# Swapping residues in a nanobody against uracil phosphoribosyltransferase

The target is uracil phosphoribosyltransferase from Chaetoceros.

Target sequence: MVSEHPILSHKISILRSSSTEPQSFRTVLRELTFHLGYEATSKLTTKPTPLTVPMGLDHVEATGATLAEKVALIPILRSGLGMVDSMLELVPKAAVHHIGMYRRDMMPVQYYNRLPRKCEADVAYILDPLIATSNTVMSVIGILKKWGVEKIHVVAVIASEEGITNLASTHPDVKITVGTIDKELTKDGNIFPGVGDAGDRLFGTPLIEDEEELMHPSKRRKSSADYTATK

Starting nanobody (both chains are numbered sequentially, with no antibody scheme): QVQLVESGGGLVQPGGSLRLSCAASRSIRGFVFMGWYRQAPGKERESVASHVVGLPPDYADSVKGRFTISRDNAKNTVYLQMNSLKPEDTAVYYCTTVVERTKERSWGQGTQVTVSS

Predicted starting complex, target first:
């Protein structure tokens, strides 16, 4: 399900822009998540709840509505943290269960999972701002299915066409809400044009010259040759 | 590849205290997860303490109230303060992290902690 709101397109462009600083990135991601969260939660149901309404110096009894489902929020570390607060504003009683994934032999493996043994949630919302190849999200879906939650819903800001196609074909029972689709992945499996590294954008940890040299030794040697006085 | 080097292990009496240090070879500002694991002889490696940025520290039930994880970003170092040590805490203690940009996990070589009279 791809959202079609013009404000969403506007704010996604703010996320894409290299001029957007981490504070603004966090704020805009929170605003986008609030919008997408309303769309993603549109099929939740309500049940009646008694309440009192102020009336002058007294109260009146009334019947309100409260959410019927027990909701779990599943942020995928690190960038999924940027979506949690908005979802909690929508569903204040939701449980939050963080999942951290790393790569072992090119396969996603969890490094952090504190799901309780007993699943008491009726629906789980996976929060990940970017879905590139979808391998991480599909592994998390597998974890949640083994955990026993009946309904799973993925909420993302940007997904790749390949990633959304793979996810939908592999897990047709899983609902997907996405702000936009980017058609291409880089050779490294990142969304193009995307937003860069969402975690770095959120938390102010951009790649710097020393870290780039450490990650790319051959590139560092080329850069060292450029240290000559001719520059 | 980030290199992690643990130190501060040793022999200590029951009820004693040790502070383990884990020095990273570079800045830990991009590390959202840092953890301490331990492995006793003949047993599987188990989580002892972990910290995810923005969340409270998490501890194994067997060490809650006795162990404290902390970090010093300026020194690129993570600590494990171990108080009220018991013989059951005897193990090799490993520091670990995941580099979020590469999604690659790194482990230290470990430091031995022995709790014995």
């Amino acid at each position: 399900m791809v959202s079609e709101h013009p404000i969403l397109s506007h704010k996604i462009s703010i996320l894409r822009s290299s001029s957007t600083e981490p504070q603004s990135f966090r704020t805009v991601l929170r605003e986008l998540t609030f919008h997408l969260g309303y769309e993603a939660t549109s099929k939740l149901t309500t049940k009646p709840t008694p309440l009192t309404v102020p009336m002058g110096l007294d109260h009146v009894e009334a019947t309100g509505a409260t959410l019927a489902e027990k909701v779990a929020l599943i942020p995928i570390l690190r960038s999924g943290l940027g979506m949690v607060d908005s979802m909690l504003e929508l569903v204040p009683k939701a449980a939050v269960h963080h999942i951290g994934m790393y790569r072992r032999d090119m396969m996603p493996v969890q490094y952090y999972n504190r799901l309780p043994r007993k699943c008491e949630a009726d629906v789980a919302y996976i929060l990940d701002p970017l879905i590139a190849t979808s391998n991480t999200v599909m592994s998390v879906i597998g974890i949640l299915k083994k955990w026993g939650v009946e309904k799973i819903h993925v909420v993302a800001v940007i997904a790749s066409e390949e990633g959304i196609t793979n996810l939908a074909s592999t897990h047709p029972d899983v609902k997907i809400t996405v702000g936009t689709i980017d058609k291409e992945l880089t050779k490294d499996g990142n969304i193009f044009p995307g937003v860069g590294d969402a975690g770095d954008r959120l938390f102010g940890t951009p790649l710097i010259e020393d870290e780039e040299e450490l990650m790319h030794p051959s590139k560092r040697r080329k850069s060292s040759a450029d240290y000559t006085a001719t520059k | 590849q980030v290199q992690l080097v643990e130190s501060g292990g040793g022999l200590v009496q029951p009820g004693g205290s040790l502070r383990l240090s884990c020095a990273a070879s570079r800045s830990i500002r991009g590390f959202v997860f840092m953890g301490w694991y331990r492995q006793a002889p003949g047993k599987e490696r188990e989580s002892v303490a972990s910290h995810v940025v923005g969340l409270p520290p998490d501890y194994a039930d067997s060490v809650k109230g006795r162990f404290t994880i902390s970090r010093d970003n300026a020194k690129n170092t993570v600590y494990l303060q171990m108080n009220s040590l018991k013989p059951e805490d005897t193990a090799v203690y490993y520091c670990t992290t995941v580099v979020e940009r590469t999604k690659e996990r790194s482990w230290g070589q470990g430091t031995q902690v022995t709790v014995s009279s």

Nothing here was measured in a lab: the structures and binding effects are all computational predictions.

## Design 1: F33V

The starting nanobody is the first baseline. In its CDR1 loop, Phe33 rests against the target's Tyr111 and Tyr112, and F33V trades that ring for a small, branched side chain.

The swap is predicted to weaken binding and is dropped. The variant cannot be placed reliably on the target, but valine may be too short to replace the ring in this setting.

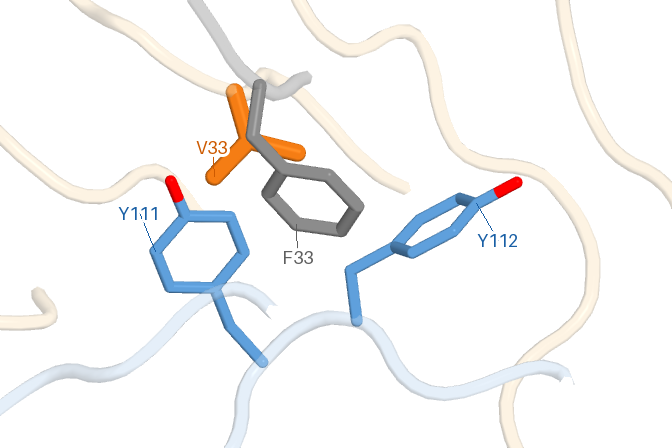
F33V beside target Tyr111 and Tyr112, with the old side chain in gray, the new one in orange and target residues in blue. Here and below, any dashes link polar atoms that lie close in one sampled model; some don't hold up in repeat predictions, and the text doesn't count them.

## Design 2: R101L

Arg101, in CDR3, forms a salt bridge with target Asp200, hydrogen-bonds to the backbone of Thr205 and leans on Leu207. R101L puts a purely hydrophobic side chain there.

This design is a poorer predicted binder, so arginine stays. The new contacts are uncertain, though leucine can supply neither the charge nor the side-chain hydrogen bond, which probably explains the loss.

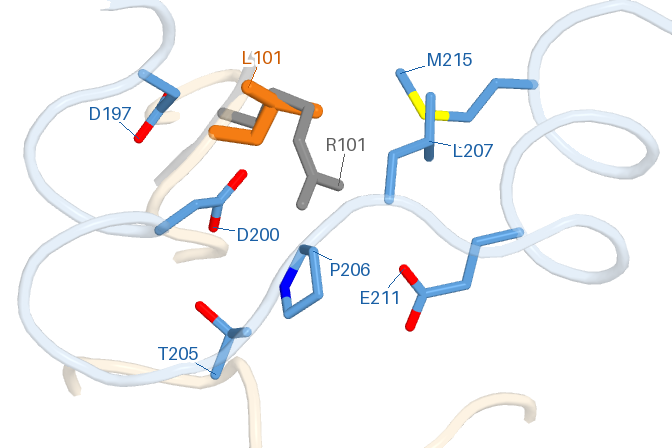
R101L overlaid on the baseline's pose, near target Asp200, Thr205, Leu207 and Glu211.

## Design 3: D58S

D58S shortens and neutralizes Asp58, a CDR2 residue that lies against target Arg114 and pairs with its charge.

The modelled interaction gets weaker, and the baseline stands. No dependable structure emerges, but the missing salt bridge is a plausible cause.

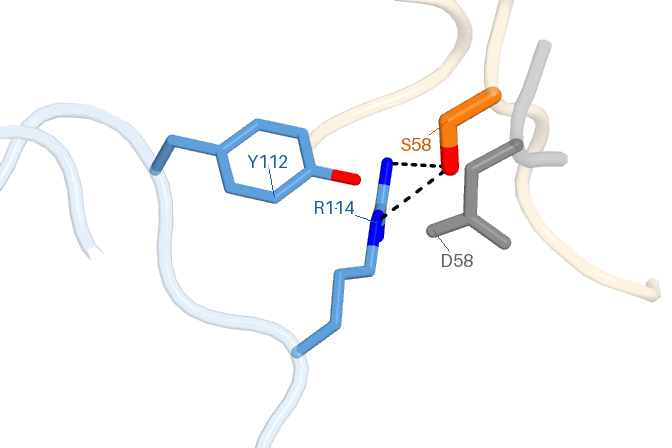
D58S with target Tyr112 and Arg114.

## Design 4: V98M

Val98 in CDR3 nestles against the target's Tyr102 and Tyr111. V98M keeps the position hydrophobic while making it longer and more flexible.

By the score, the result is far inferior, and valine is retained. Where the methionine would sit is unclear. The space beside these rings may only suit a compact side chain.

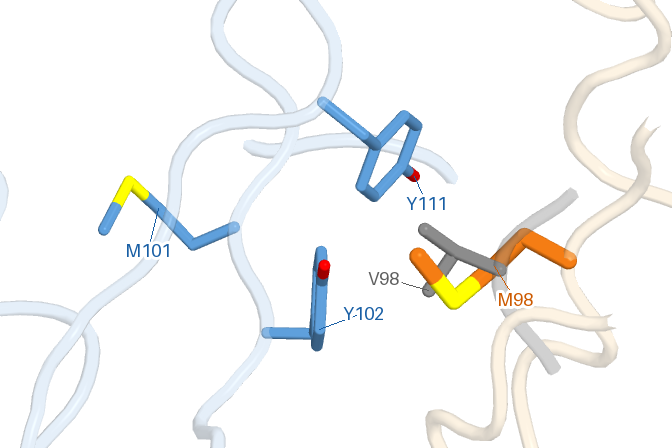
V98M among target Met101, Tyr102 and Tyr111.

## Design 5: E104Q

Glu104 in CDR3 only grazes target Arg103. E104Q removes its charge and preserves its shape.

Predicted binding is essentially unchanged, and the swap is not carried forward. Glutamine makes the same glancing contact, suggesting that the charge contributes little even with an arginine nearby.

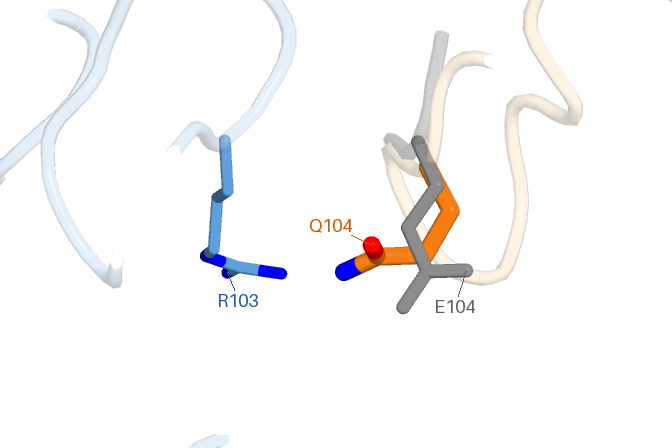
E104Q next to target Arg103.

## Design 6: R105S

R105S replaces CDR3's Arg105, which lies against target Tyr102, with a short polar residue.

The change is predicted to weaken binding and is set aside. Without a trustworthy model of the complex, the reason is an inference: serine probably cannot reach the ring that arginine's long side chain covers.

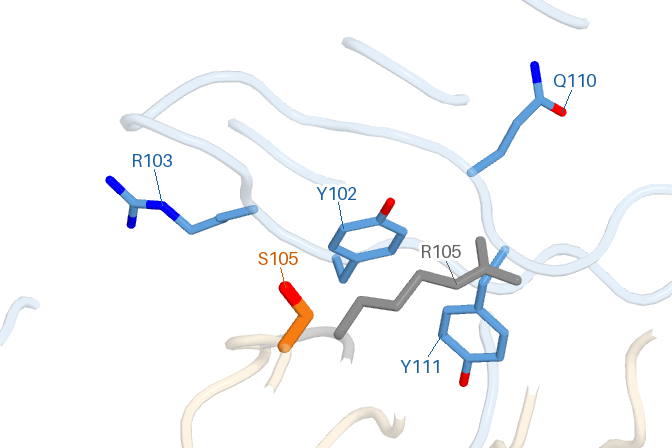
R105S with target Tyr102, Arg103, Gln110 and Tyr111.

## Design 7: V53L and L55I

These CDR2 swaps exchange one aliphatic residue for another. Val53 brushes target Leu81, while Leu55 sits against target His98.

The modelled interaction stays about as strong, leaving the baseline in place. Leu53 skims the target's Leu81 and Phe203, and Ile55 contacts its Leu81 and His98. Touching more of the target brings no evident gain here.

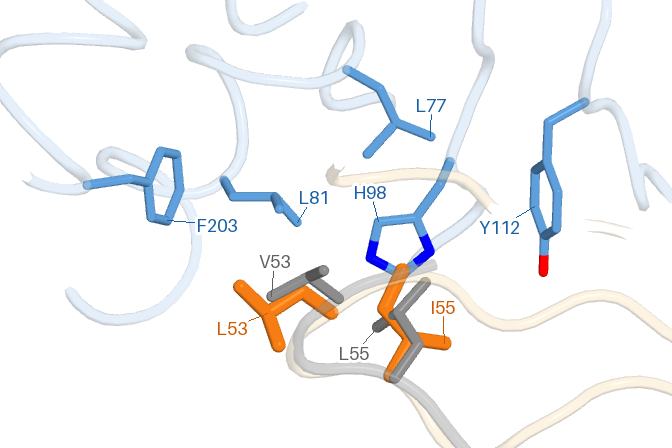
V53L and L55I near target Leu81, His98 and Phe203.

## Design 8: E100L

Glu100 in CDR3 presses against target Arg78 and hydrogen-bonds to its backbone. E100L substitutes a nonpolar side chain of similar bulk.

This is a much poorer predicted binder, and it is discarded. Its binding geometry is unresolved. Leucine cannot accept the hydrogen bond or complement the arginine's charge, and either loss could matter.

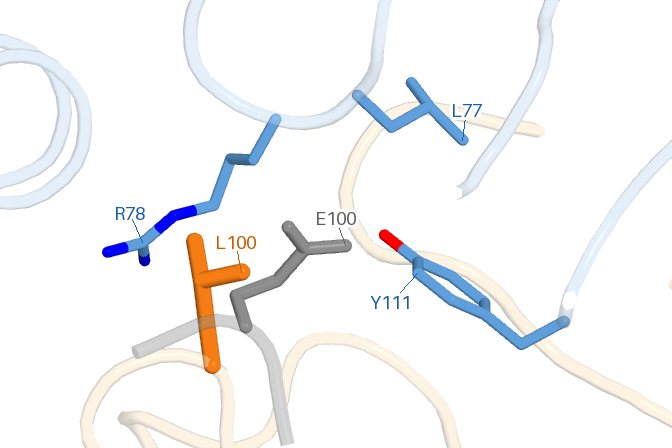
E100L with target Leu77, Arg78 and Tyr111.

## Design 9: F33L and T102K

F33L removes the CDR1 ring that meets target Tyr111 and Tyr112. T102K adds a positive charge in CDR3, where the backbone of Thr102 hydrogen-bonds to target Arg103.

Together they are predicted to weaken binding sharply, and neither is kept. The model settles on no clear arrangement. Lysine might be repelled by target Arg103, or leucine might fit the tyrosines poorly, but the effects cannot be separated.

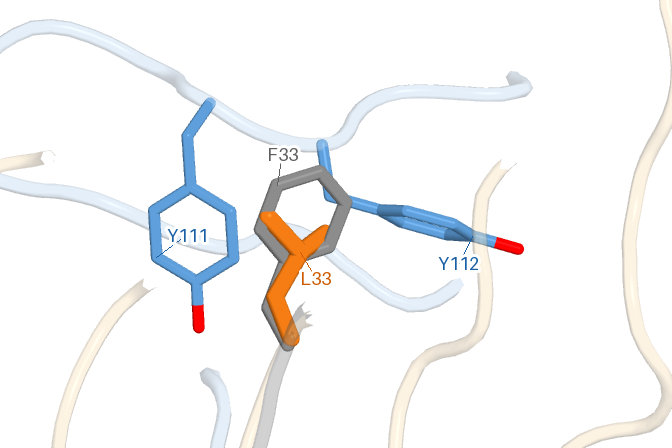
F33L overlaid on the baseline's pose, beside target Tyr111 and Tyr112.

## Design 10: R29Y

Arg29 in CDR1 touches target Thr205. R29Y exchanges its flexible, charged side chain for an aromatic one.

The design is inferior by the score, so Arg29 remains. Tyrosine's placement is uncertain, and the original contact does little to explain the preference.

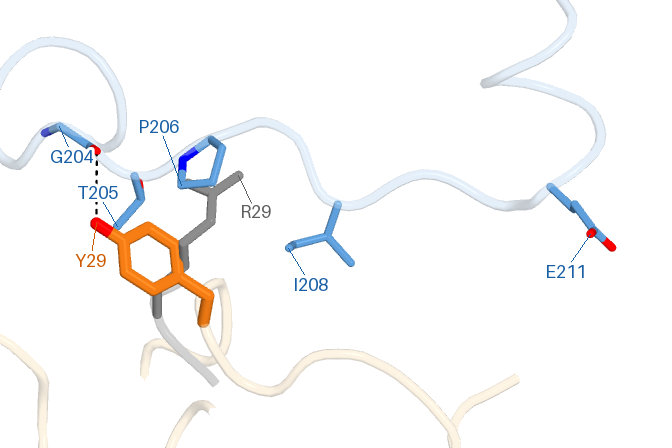
R29Y near target Thr205, Pro206 and Glu211.

## Design 11: R101K

R101K keeps a positive charge at the CDR3 position where arginine engages target Asp200, Thr205 and Leu207.

The modelled interaction weakens, and the baseline holds. Lysine's contacts cannot be read reliably. Since leucine also falls short, the site seems to favor arginine's broad guanidinium group, which can pair with an acid while donating hydrogen bonds in other directions.

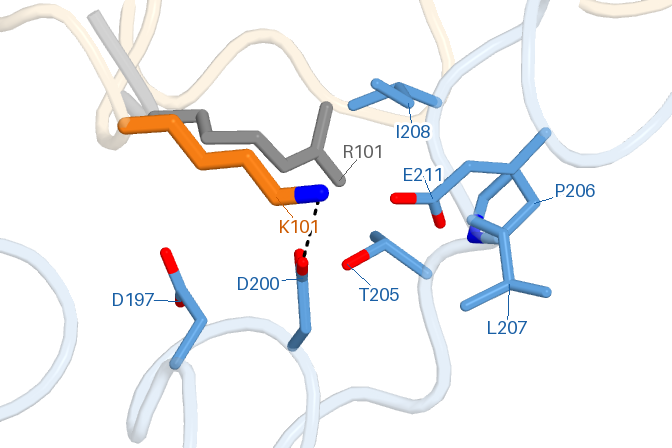
R101K with target Asp200, Thr205, Leu207 and Glu211.

## Design 12: V32F and P57L

V32F enlarges Val32, a CDR1 residue touching target Arg78. P57L replaces a CDR2 proline that has no consistent contact with the target.

The pair is predicted to strengthen binding and becomes the new baseline. Phe32 spreads across the target's Leu77, Arg78 and Leu81. The nanobody also shifts, bringing its Leu55 against target Tyr112. Covering the target's leucines with a ring is an appealing explanation, although this design does not isolate either swap.

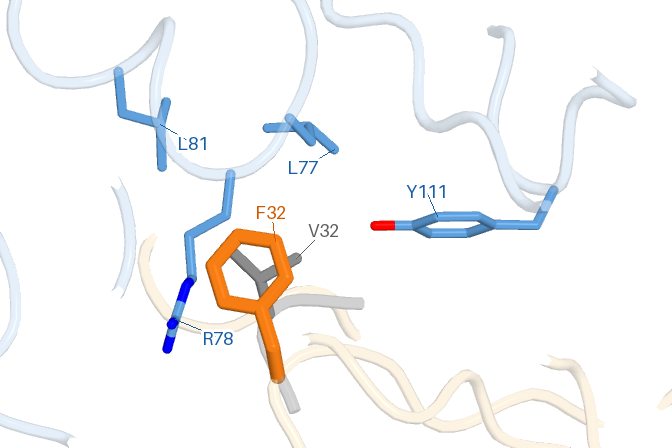
V32F with target Leu77, Arg78, Leu81 and Tyr111.

## Design 13: F33V

The swap from the first design now comes next to Phe32. In this baseline, the nanobody's Phe33 contacts target Tyr111 but no longer Tyr112.

This time the variant is a better predicted binder, and it takes over as the baseline. Val33 still touches target Tyr111, and the nanobody moves again. Its Ser50 hydrogen-bonds to the backbone of Tyr111, its Val52 meets the same tyrosine, and its Pro56 backbone bonds to Tyr112. In exchange, Asp58 loses its salt bridge to target Arg114, while Glu100 and Arg101 lose hydrogen bonds to target Tyr111 and Thr205, respectively.

With a ring at position 32, a smaller neighbor may let CDR2 settle more favorably. Whatever the cause, the same swap has opposite effects in different backgrounds.

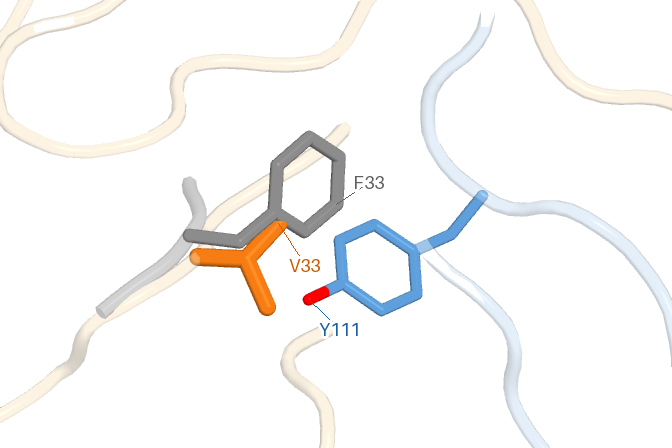
F33V beside target Tyr111.

## Design 14: V33N and R101Y

V33N puts a polar amide where CDR1's Val33 meets target Tyr111. R101Y places a neutral ring where CDR3's Arg101 pairs with target Asp200 and rests on Leu207.

The modelled interaction gets much weaker, and both swaps are dropped. No convincing complex is predicted. Losing arginine fits the earlier results at position 101, but losing a hydrophobic contact at 33 could also contribute.

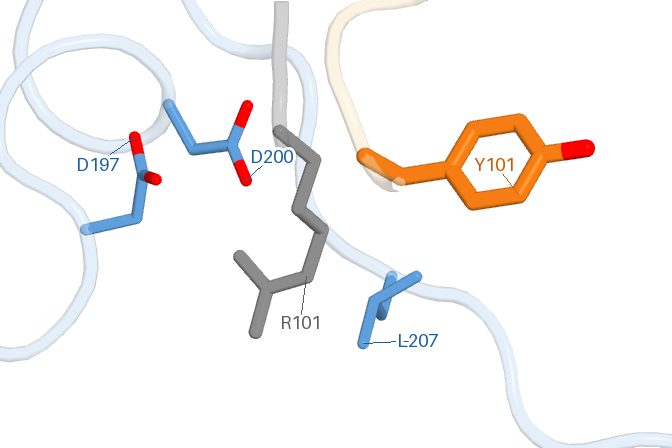
R101Y overlaid on the baseline's pose, near target Asp197, Asp200 and Leu207.

## Design 15: L57P and V99N

L57P restores the original CDR2 proline at a position whose backbone now hydrogen-bonds to target Arg114. V99N changes a CDR3 valine that makes no lasting target contact.

Superior by the score, this design becomes the baseline. Pro57 keeps the backbone bond, Asn99 has no regular partner on the target, and the nanobody's Lys103 gains contact with target Tyr102. The swapped residues' contacts do not explain the gain, so an effect on loop shape or stiffness is possible from either.

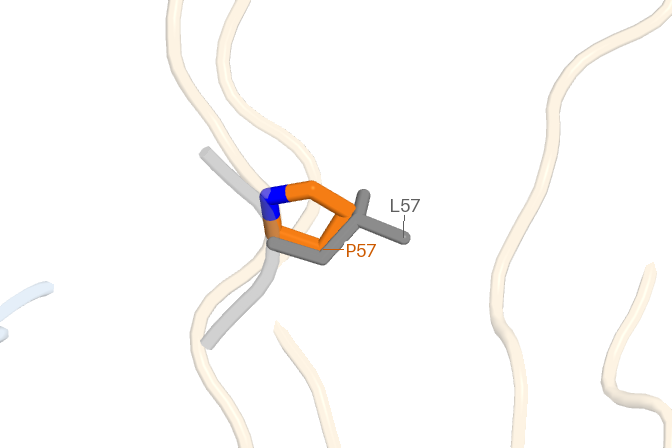
L57P, with no target residue close enough to be drawn.

## Design 16: R105M

Arg105 in CDR3 still lies against target Tyr102. R105M removes its charge while keeping a long side chain.

The swap is predicted to strengthen binding and joins the baseline. Met105 holds the tyrosine contact, and the nanobody's Arg101 gains a salt bridge with target Glu211. Alongside the earlier serine result, this suggests that position 105 needs reach and nonpolar surface more than charge.

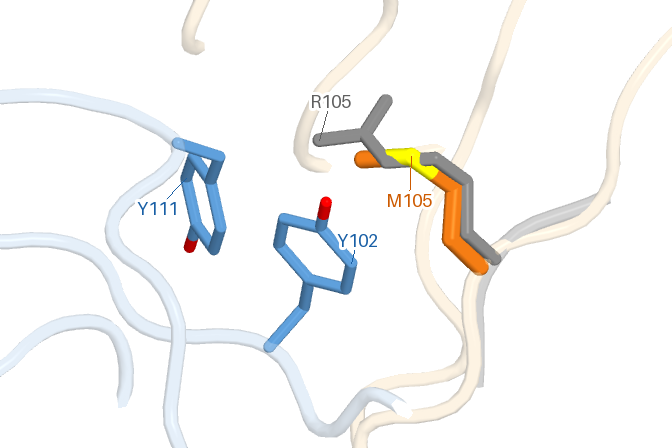
R105M with target Tyr102 and Tyr111.

## Design 17: L55Y and D58E

Both swaps enlarge CDR2 residues. Leu55 fits against the target's Leu77, His98 and Tyr112. Asp58 lies along target Tyr112, Asn113 and Arg114, hydrogen-bonding to the backbone of Asn113.

The result is a far poorer predicted binder and is not adopted. Its contacts remain uncertain. Tyrosine could crowd the leucine's site, or glutamate could overshoot the backbone bond, and neither is tested alone.

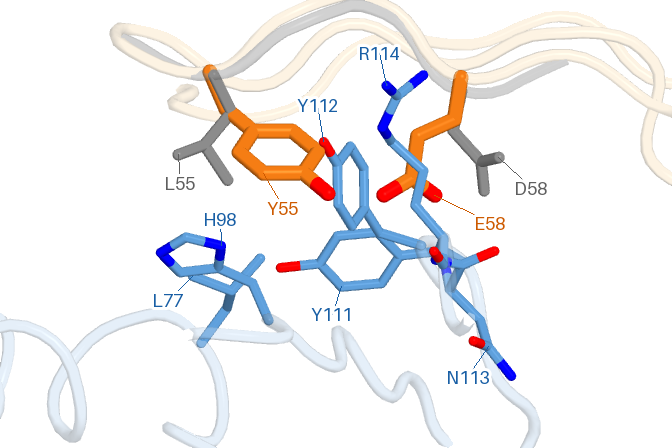
L55Y and D58E overlaid on the baseline's pose, near target Leu77, His98, Tyr112, Asn113 and Arg114.

## The resulting nanobody: V32F, F33V, V99N and R105M

Design 16 is the best overall. It is a far better predicted binder than the starting nanobody, and its interface is modelled with confidence.

Final sequence: QVQLVESGGGLVQPGGSLRLSCAASRSIRGFFVMGWYRQAPGKERESVASHVVGLPPDYADSVKGRFTISRDNAKNTVYLQMNSLKPEDTAVYYCTTVNERTKEMSWGQGTQVTVSS

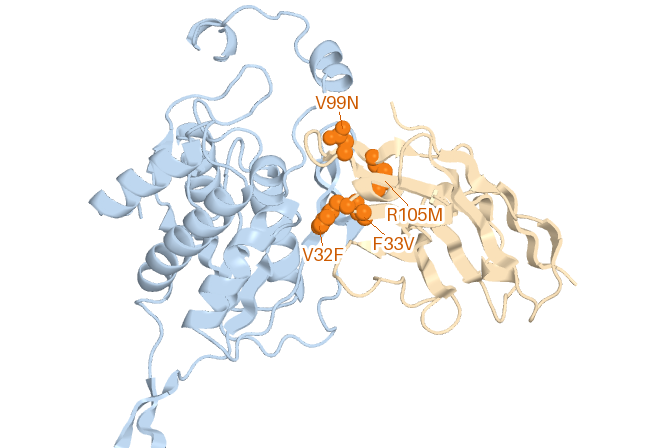
The final complex, with the target in pale blue, the nanobody in pale orange and the side chains that differ from the start as orange spheres.

## What this target wants from a binder

The predictions favor hydrophobic side chains of the appropriate size over the target's leucines and tyrosines. The nanobody's aromatic Phe32 covers target Leu77, Arg78 and Leu81, while its aliphatic Val52 and Leu55 meet Leu77 and Tyr112. Compact Val98 suits target Tyr102 and Tyr111, and long, uncharged Met105 suits Tyr102. Small Val33 is favored against target Tyr111, but only in the later background containing Phe32.

Polar contacts complete the modelled interface. Arginine is preferred over every alternative tried at position 101, and in the final model it pairs with target Asp200 and Glu211 and again bonds to the Thr205 backbone. Glu100 rests on target Arg78 and recovers its hydrogen bond to Tyr111. The nanobody's Ser50, Pro56, Pro57 and Asp58 hydrogen-bond along the target stretch from Tyr111 to Arg114, and its Lys103 bonds backbone to backbone with target Arg103.

The predictions argue against replacing the nanobody's Arg101, and against methionine at 98, leucine at 100, tyrosine at 29, serine at 58 or 105, or enlarging 55 and 58 together. They also favor retesting a rejected swap once the binder has shifted on the target.